A minibinder for the bacterial UPF0102 protein SAMN06265353_1200

The surface that the binder covers on the UPF0102 protein SAMN06265353_1200 consists of one face of a helix, the neighboring strands and loops, and the end of the chain. Leucine, methionine and valine side chains form a nonpolar patch there, with several acidic residues around it. The binder is a helical protein of 85 residues whose first helix lies across this patch, while its second meets the target's C-terminal segment. All structures and binding changes described here are a computer model's predictions, not experimental observations.

Target sequence: MKGKRFEDIACAYLESKGYKILRRNFYCKGGEIDIIAIEGDTVVFIEVKGSTKMTFGDPAERIDKRKIERLLRCMEEFLAENPYENVRVDALIVRGKEVEHIKGIEL

Starting binder sequence: SNRKIRVLRALLRGQYRQAGFDASASEEEREKAKKILEKLIEELDDPELRAQAESVLAALEKGRDSADAMRRFLDDLAEYLRKQR

Folding the sequences together gives this model.
């Protein structure tokens, strides 16, 4: 329930920045990608996180290694059917009404 | 696997388009590309491609102009993936 609200906020933010939403809740073997969008000719795979704290940059909010590997496997499935040549992985952290957009997370 | 290599190439190509990787690329941009190259080195079983990836990685670590080497590596990876079909 609250995850859907965070995704709605994330999608509205992305659209306001000119992104086109391709998919929401793309399910794959062993995982899910919250949002898949296009920015120009780049497909962006987006993880949405909600936070009740109003502080940004908390080290505990990094995506752990196991979640990164699941994300990569889901990307494999998507790109096998949709062979885009430029991709990026982003995180959107929703805190109240604010969105922190981390473009190009480290893998 | 070829599917994982395809994902990693697409990620690296995205970084290449954003950063270009001449000598002026930021430390942050170089670090992102290095992480992707390290994963590629783990996945590639072709020794020439692996050596090429290691050469690009070394150039990035030294802050060298890596633009041409990166472009050639990305192109060679595309051909490799085409041949594996």
């Amino acid at each position: 329930m609250k995850g859907k609200r965070f995704e709605d906020i994330a999608c509205a933010y992305l659209e306001s920045k000119g992104y086109k939403i391709l998919r929401r809740n793309f399910y794959c073997k062993g995982g899910e990608i919250d949002i898949i969008a296009i920015e120009g000719d780049t497909v962006v795979f987006i993880e949405v996180k909600g936070s009740t704290k109003m502080t940004f940059g908390d080290p505990a909010e990094r995506i752990d290694k196991r979640k990164i590997e699941r994300l990569l496997r889901c990307m494999e499935e998507f790109l096998a059917e949709n062979p885009y040549e430029n991709v990026r992985v982003d995180a959107l952290i929703v805190r109240g009404k604010e969105v922190e957009h981390i473009k190009g997370i480290e893998l | 696997s070829n599917r994982k290599i395809r994902v990693l190439r697409a990620l690296l190509r995205g970084q290449y388009r954003q950063a270009g990787f001449d000598a002026s690329a930021s430390e942050e941009e170089r670090e992102k590309a290095k992480k992707i190259l390290e994963k590629l080195i783990e996945e590639l079983d072709d020794p020439e491609l692996r050596a090429q990836a290691e050469s690009v990685l070394a150039a990035l670590e030294k802050g060298r102009d890596s633009a041409d080497a990166m472009r050639r590596f990305l192109d060679d990876l595309a051909e490799y993936l085409r041949k594996q079909r």

Each mutant is made from the running best and compared with it, beginning with the starting design.

1. The first mutant carries R3G. Arg3, near the beginning of the binder's first helix, rests against Glu76 on the target helix. The mutant is predicted to bind better and becomes the running best. Gly3 makes only a glancing contact with the target's Glu76, so the contacts do not explain the gain. They do suggest that this arginine is dispensable, despite lying beside an acidic residue.

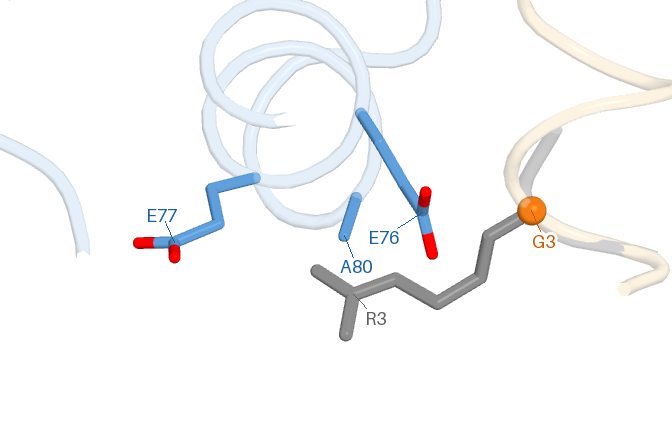
The R3G substitution near target Glu76, Glu77 and Ala80, with the old side chain in gray, the new one in orange and target residues in blue. Throughout, dashed lines are the polar contacts of just the one model drawn; the text follows the consensus of the predictions, so the two can differ.

2. K35L replaces a lysine in the binder's second helix that lies against the target's Glu106. This mutant is a much poorer predicted binder and is set aside. Leu35 still touches Glu106, and the binder's Glu31 is no longer close to that like charge. The lysine may help by offsetting the negative charge of these glutamates, something leucine cannot do even when it keeps the contact.

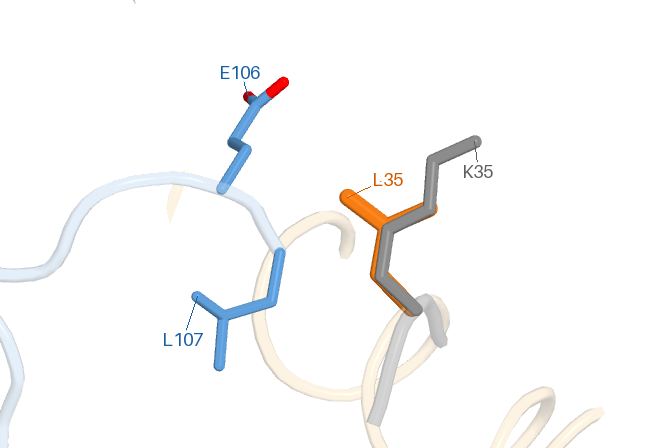
The K35L substitution beside target Glu106 and Leu107.

3. V7R and L11W are made together, one turn apart on the first helix. The binder's Val7 contacts target Met75 and Glu76, and its Leu11 sits against target Met75, Val87 and Arg88. The pair is computed to be highly unfavorable, and neither substitution is kept. No reliable bound arrangement emerges, so new contacts cannot be assigned. A charged arginine and a bulky tryptophan may both fit badly where compact aliphatic groups meet the nonpolar patch, but their effects cannot be separated.

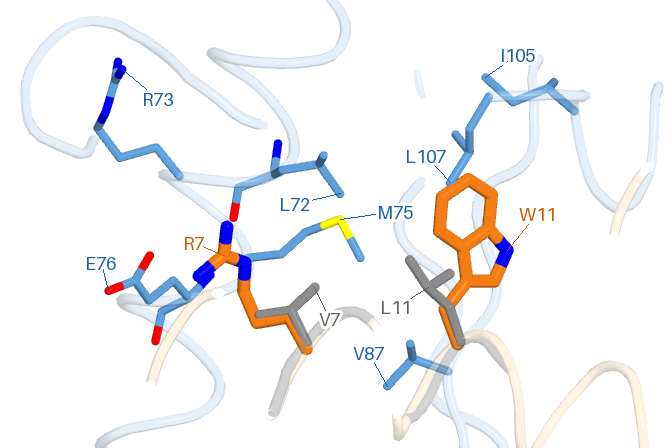
V7R and L11W laid onto the earlier design's pose, with target Leu72, Met75, Glu76 and Val87 among the residues drawn.

4. K4E reverses the charge of the binder's Lys4, which forms a salt bridge with target Glu69. The substitution is predicted to impair binding, so Lys4 stays. Glu4 loses the bridge and lies near the target's Glu76, another negative charge. Elsewhere the binder's Arg13 gains a salt bridge with target Glu85, evidently too little to compensate. The likely lesson is that this acidic stretch of the target helix favors a positive partner.

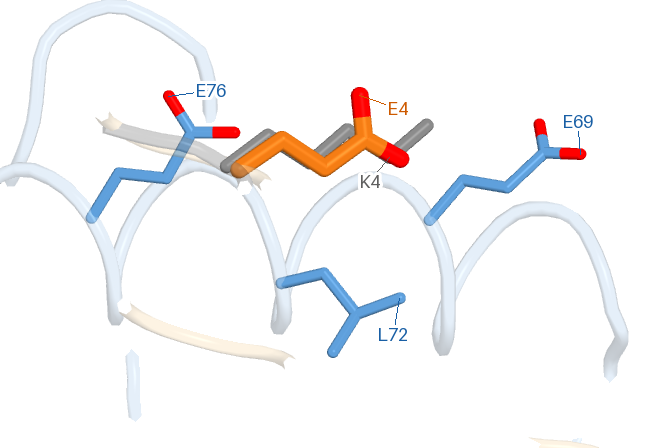
The K4E substitution facing target Glu69, Leu72 and Glu76.

5. R9E reverses another charge on the first helix, where Arg9 pairs with Glu85 in a target loop. The mutant is inferior by the score and is not carried forward. Glu9 has no lasting contact with the target, and the binder's Arg13 and Arg17 also lose their hydrogen bond and packing, respectively, with target Asn86. The salt bridge may therefore help hold this part of the helix against the loop, in addition to supplying its own attraction.

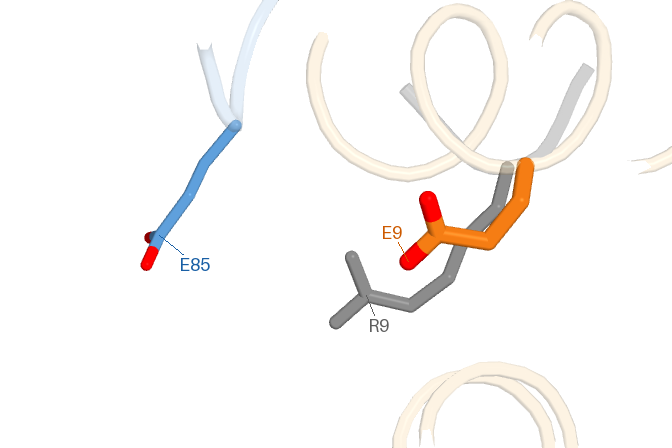
The R9E substitution and target Glu85.

6. R13N and R17K change successive turns farther along the first helix. Arg13 hydrogen-bonds to target Asn86 and packs against it, while Arg17 touches the same asparagine and forms a salt bridge with target Asp41. Together the substitutions are predicted to improve binding, and both join R3G in the running best. Asn13 keeps a hydrogen bond to Asn86 and adds one to the backbone of target Glu85, and Lys17 preserves the bridge to Asp41. In the second helix, the binder's Ile36 now meets target Leu107. A short amide plausibly suits the nearby polar groups, with less flexibility to lose than arginine, although this mutant alone cannot divide the credit.

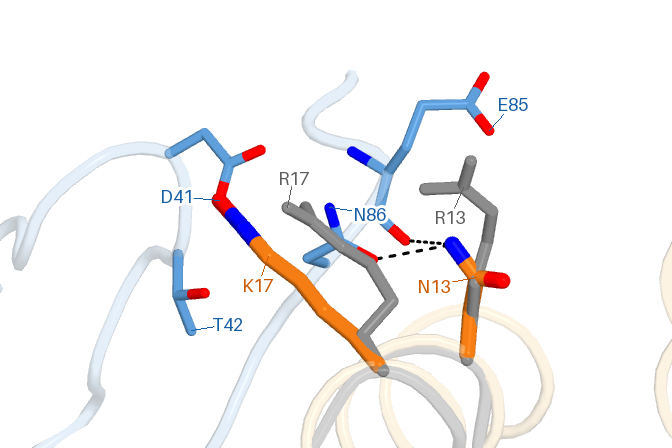
R13N and R17K near target Asp41, Thr42, Glu85 and Asn86.

7. The next mutant combines R9H and L11R. The binder's Arg9 bridges to target Glu85, and its Leu11 lies among target Met75, Val87, Arg88 and Leu107. It is predicted to bind far worse, leaving the running best unchanged. The model cannot place it on the target with confidence. Histidine is shorter than arginine and mostly uncharged at neutral pH, while Arg11 would bring a charge into largely nonpolar surroundings and close to the target's Arg88. Either substitution, or both, could be responsible.

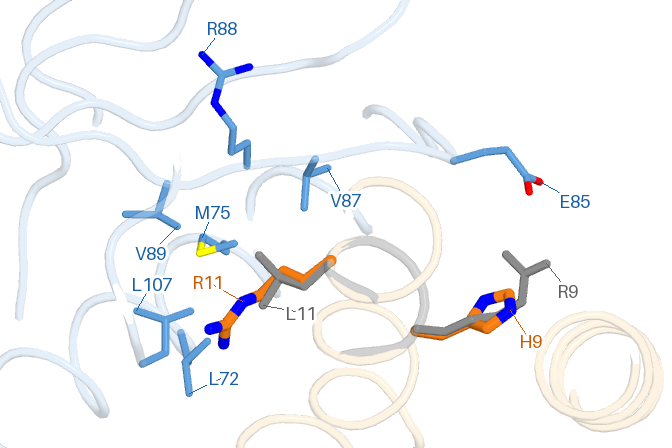
R9H and L11R laid onto the earlier design's pose, with target Met75, Glu85, Val87, Arg88 and Leu107 among the residues drawn.

8. K62S shortens a lysine in the binder's third helix that makes no persistent contact with the target. Predicted binding is essentially unchanged, and the substitution is not adopted. Ser62 likewise stays clear of the target, which probably explains why the loss of length and charge matters so little here.

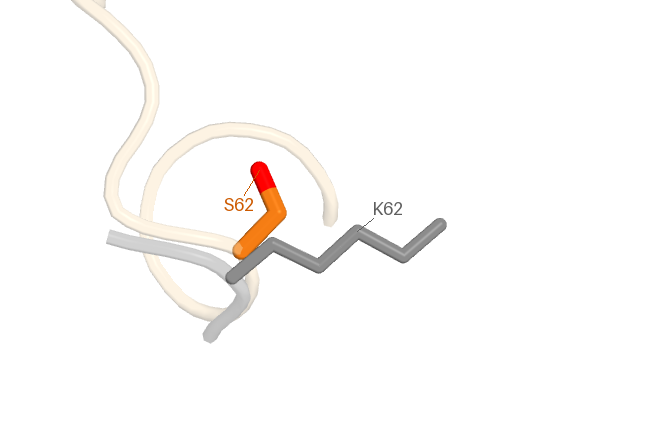
The K62S substitution, with no target residue near enough to be drawn.

9. A10S adds a hydroxyl group to Ala10 in the first helix. This alanine packs against the target's strand residue Val87, and their backbones share a hydrogen bond. The mutant is about equal by the score, so Ala10 remains. Ser10 preserves these interactions and adds a hydrogen bond to the backbone of target Tyr84. An added hydrogen bond need not be a net gain, and this one may only repay the cost of taking the hydroxyl out of water.

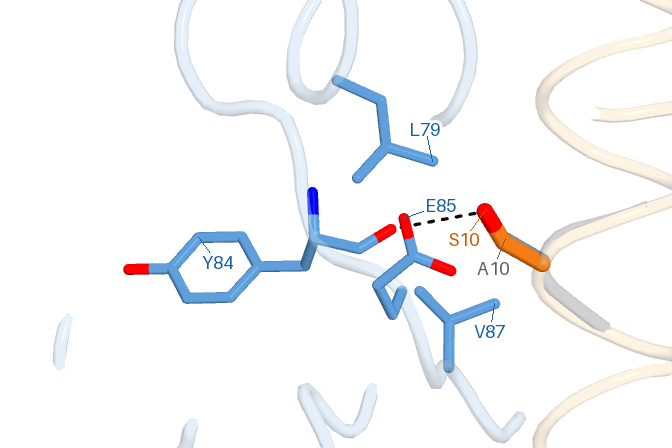
The A10S substitution among target Leu79, Tyr84, Glu85 and Val87.

10. A10V places a branched side chain at the same position, where alanine provides the packing and backbone hydrogen bond to target Val87. This substitution is computed to be unfavorable and is dropped. Val10 retains both interactions and also touches target Glu85, but other contacts disappear: binder Val7 with target Leu79, binder Ile36 with target Leu107, and the hydrogen bond from binder Asn13 to target Asn86. The site seems to have room for alanine or serine, whereas valine may wedge the binder slightly away.

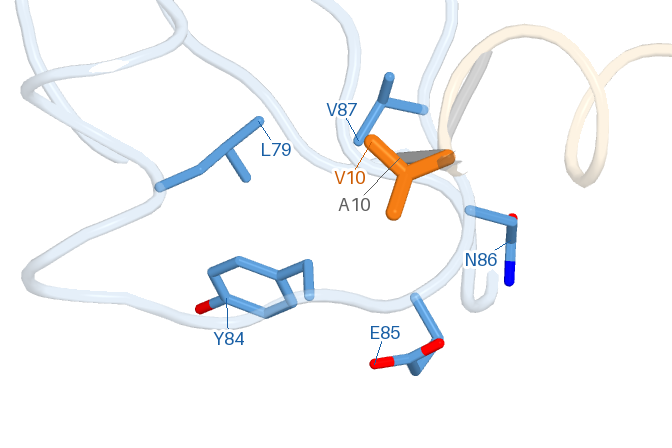
The A10V substitution among target Leu79, Tyr84, Glu85, Asn86 and Val87.

11. K4L and K17S replace lysines at opposite ends of the first helix, which form salt bridges with target Glu69 and Asp41, respectively. The result is a far poorer predicted binder, and both lysines are retained. No dependable model of the complex is obtained. Neither leucine nor serine can pair with an acid as lysine does, so the helix may lose its anchoring at both ends. How much each substitution contributes is unknown.

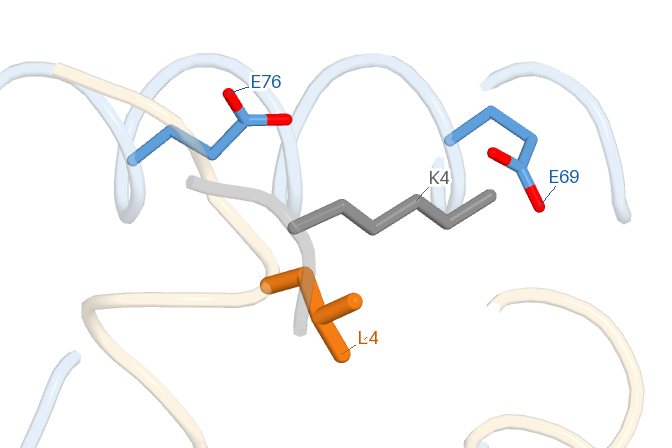
K4L laid onto the earlier design's pose, near target Glu69 and Glu76.

12. N13K exchanges the binder's Asn13, which hydrogen-bonds to target Asn86 and the backbone of target Glu85, for lysine. The mutant is predicted to bind worse and is discarded. Lys13 merely leans on Asn86, without those hydrogen bonds, and the binder's Ile36 loses contact with target Leu107. Position 13 appears to need well-placed hydrogen-bonding groups more than a positive charge, even with a target glutamate nearby.

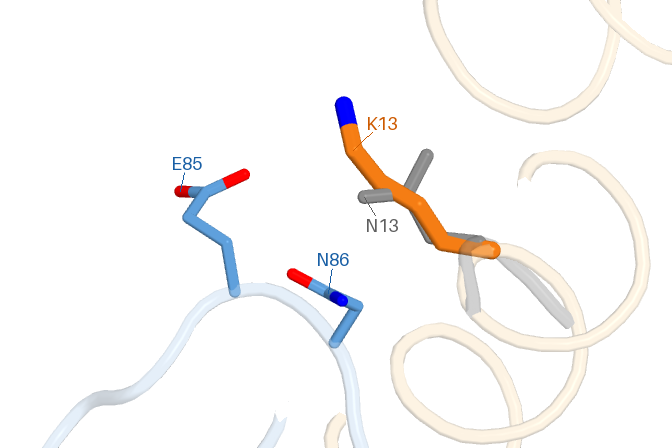
The N13K substitution beside target Glu85 and Asn86.

13. K4R keeps the positive charge of the binder's Lys4, the partner of target Glu69, but changes its shape. This mutant is superior by the score and becomes the running best. Arg4 forms salt bridges with both Glu69 and Glu76 of the target and packs against Leu72 and Glu76. Its longer reach and broad guanidinium group probably let it span the acids while covering the leucine between them. This reading also fits the poorer prediction for glutamate at this position.

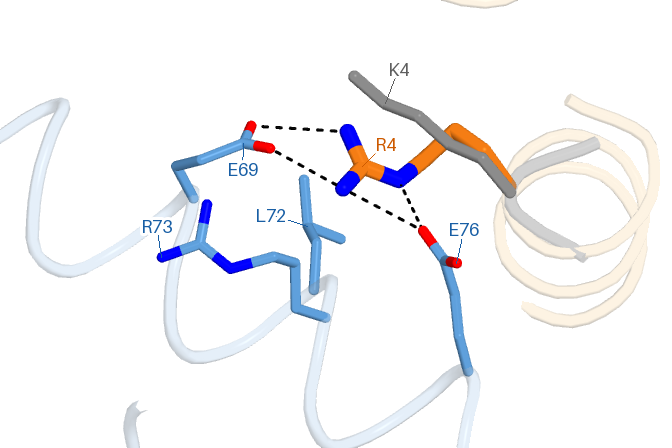
The K4R substitution facing target Glu69, Leu72, Arg73 and Glu76.

14. G14L adds a side chain in the first helix where Gly14 only grazes target Asn86 and Val87. It is predicted to impair binding severely, and glycine is kept. Leu14 packs against target Thr42, Asn86 and Arg88, but the binder's Leu11 loses target Met75 and its Ile36 loses target Leu107. The binder's Glu31 also moves away from target Glu106. Glycine probably allows a close approach to the strands, so leucine gains local contacts at the expense of nonpolar packing elsewhere.

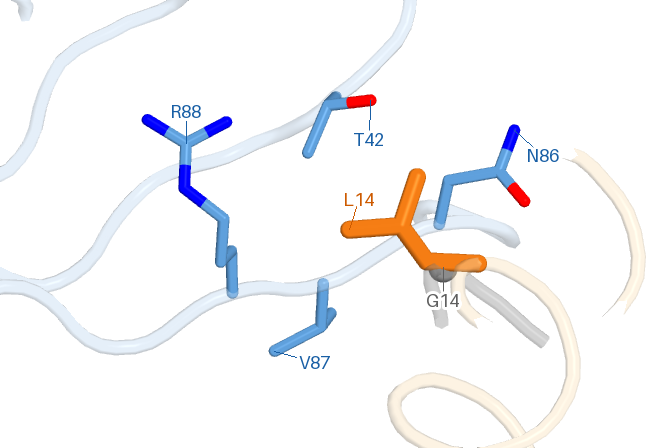
The G14L substitution against target Thr42, Asn86, Val87 and Arg88.

15. A10L is paired with K17T. The binder's Ala10 packs against target Val87 and shares a backbone hydrogen bond with it, while its Lys17 bridges to target Asp41. The combination is computed to be strongly unfavorable and is not kept. The binder shifts on the target: Leu10 touches Glu85 and Val87 but lacks the backbone hydrogen bond, and Thr17 finds no steady partner. The contacts of binder Val7 with target Leu79 and binder Ile36 with target Leu107 vanish, as they do with A10V. That resemblance suggests crowding at position 10, though the missing salt bridge may contribute too.

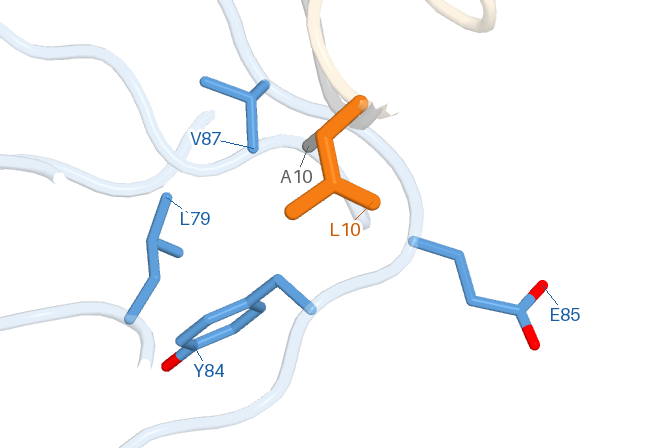
The A10L substitution among target Leu79, Tyr84, Glu85 and Val87.

16. K17R restores the original arginine in place of the binder's Lys17, which pairs with target Asp41. The computed effect on binding is negligible, and Lys17 stays. Arg17 keeps the salt bridge and also rests against target Asn86. Either basic residue appears to serve here, which suggests that the predicted gain in mutant 6 comes mainly from Asn13.

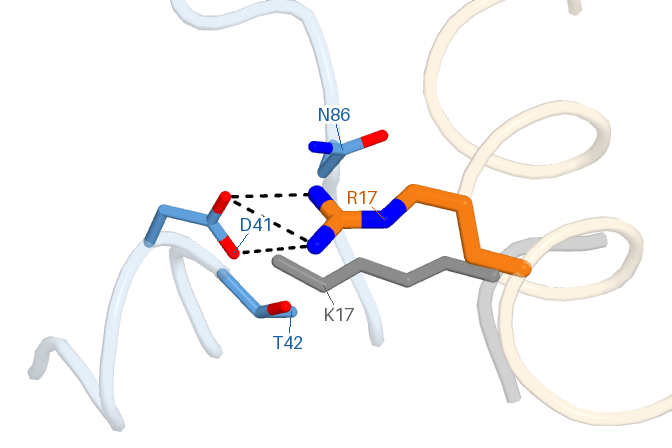
The K17R substitution near target Asp41, Thr42 and Asn86.

The best design overall is mutant 13, which carries R3G, K4R, R13N and R17K. It is predicted to bind far better than the starting design, and its interface is modelled with confidence.

Final binder sequence: SNGRIRVLRALLNGQYKQAGFDASASEEEREKAKKILEKLIEELDDPELRAQAESVLAALEKGRDSADAMRRFLDDLAEYLRKQR

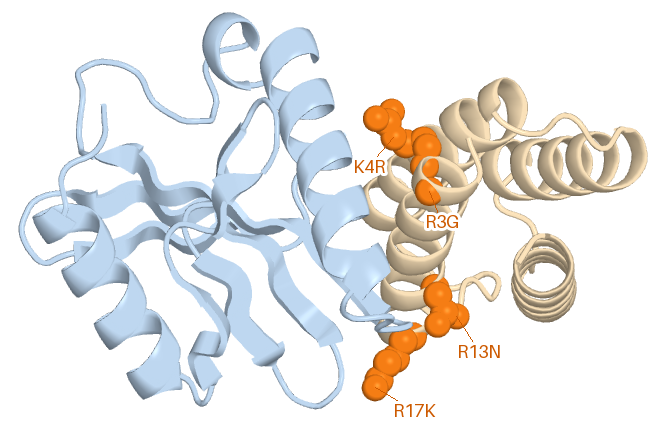
The whole final complex, with the target in pale blue, the binder in pale orange and the side chains that differ from the start as orange spheres.

For this target, the predictions favor a closely fitting helix with a nonpolar center and positive charges around it. Binder Val7 and Leu11 cover the patch formed by target Met75, Leu79, Val87 and Leu107. Moderate aliphatic side chains seem the safest choice there, although the charged and bulky alternatives are tested only in pairs. Positions 10 and 14 favor small residues, alanine or serine at 10 and glycine at 14, which appear to let the helix sit close to the target's Val87 strand.

Around that center, the predictions favor arginine at binder position 4 for target Glu69 and Glu76, arginine at 9 for Glu85, and lysine or arginine at 17 for Asp41. Position 13 favors asparagine, which hydrogen-bonds to target Asn86 and the Glu85 backbone, and position 3 does better as glycine than as arginine. In the second helix, lysine is preferred to leucine at 35, beside target Glu106, while Lys32 hydrogen-bonds to the backbone of target Lys103 and Gly104, and Ile36 and Lys39 rest on target Leu107. The changes to avoid are acidic residues at 4 or 9, loss of the positive charges that face the target's acids, and added bulk at 10 or 14, where new contacts come with the loss of existing ones.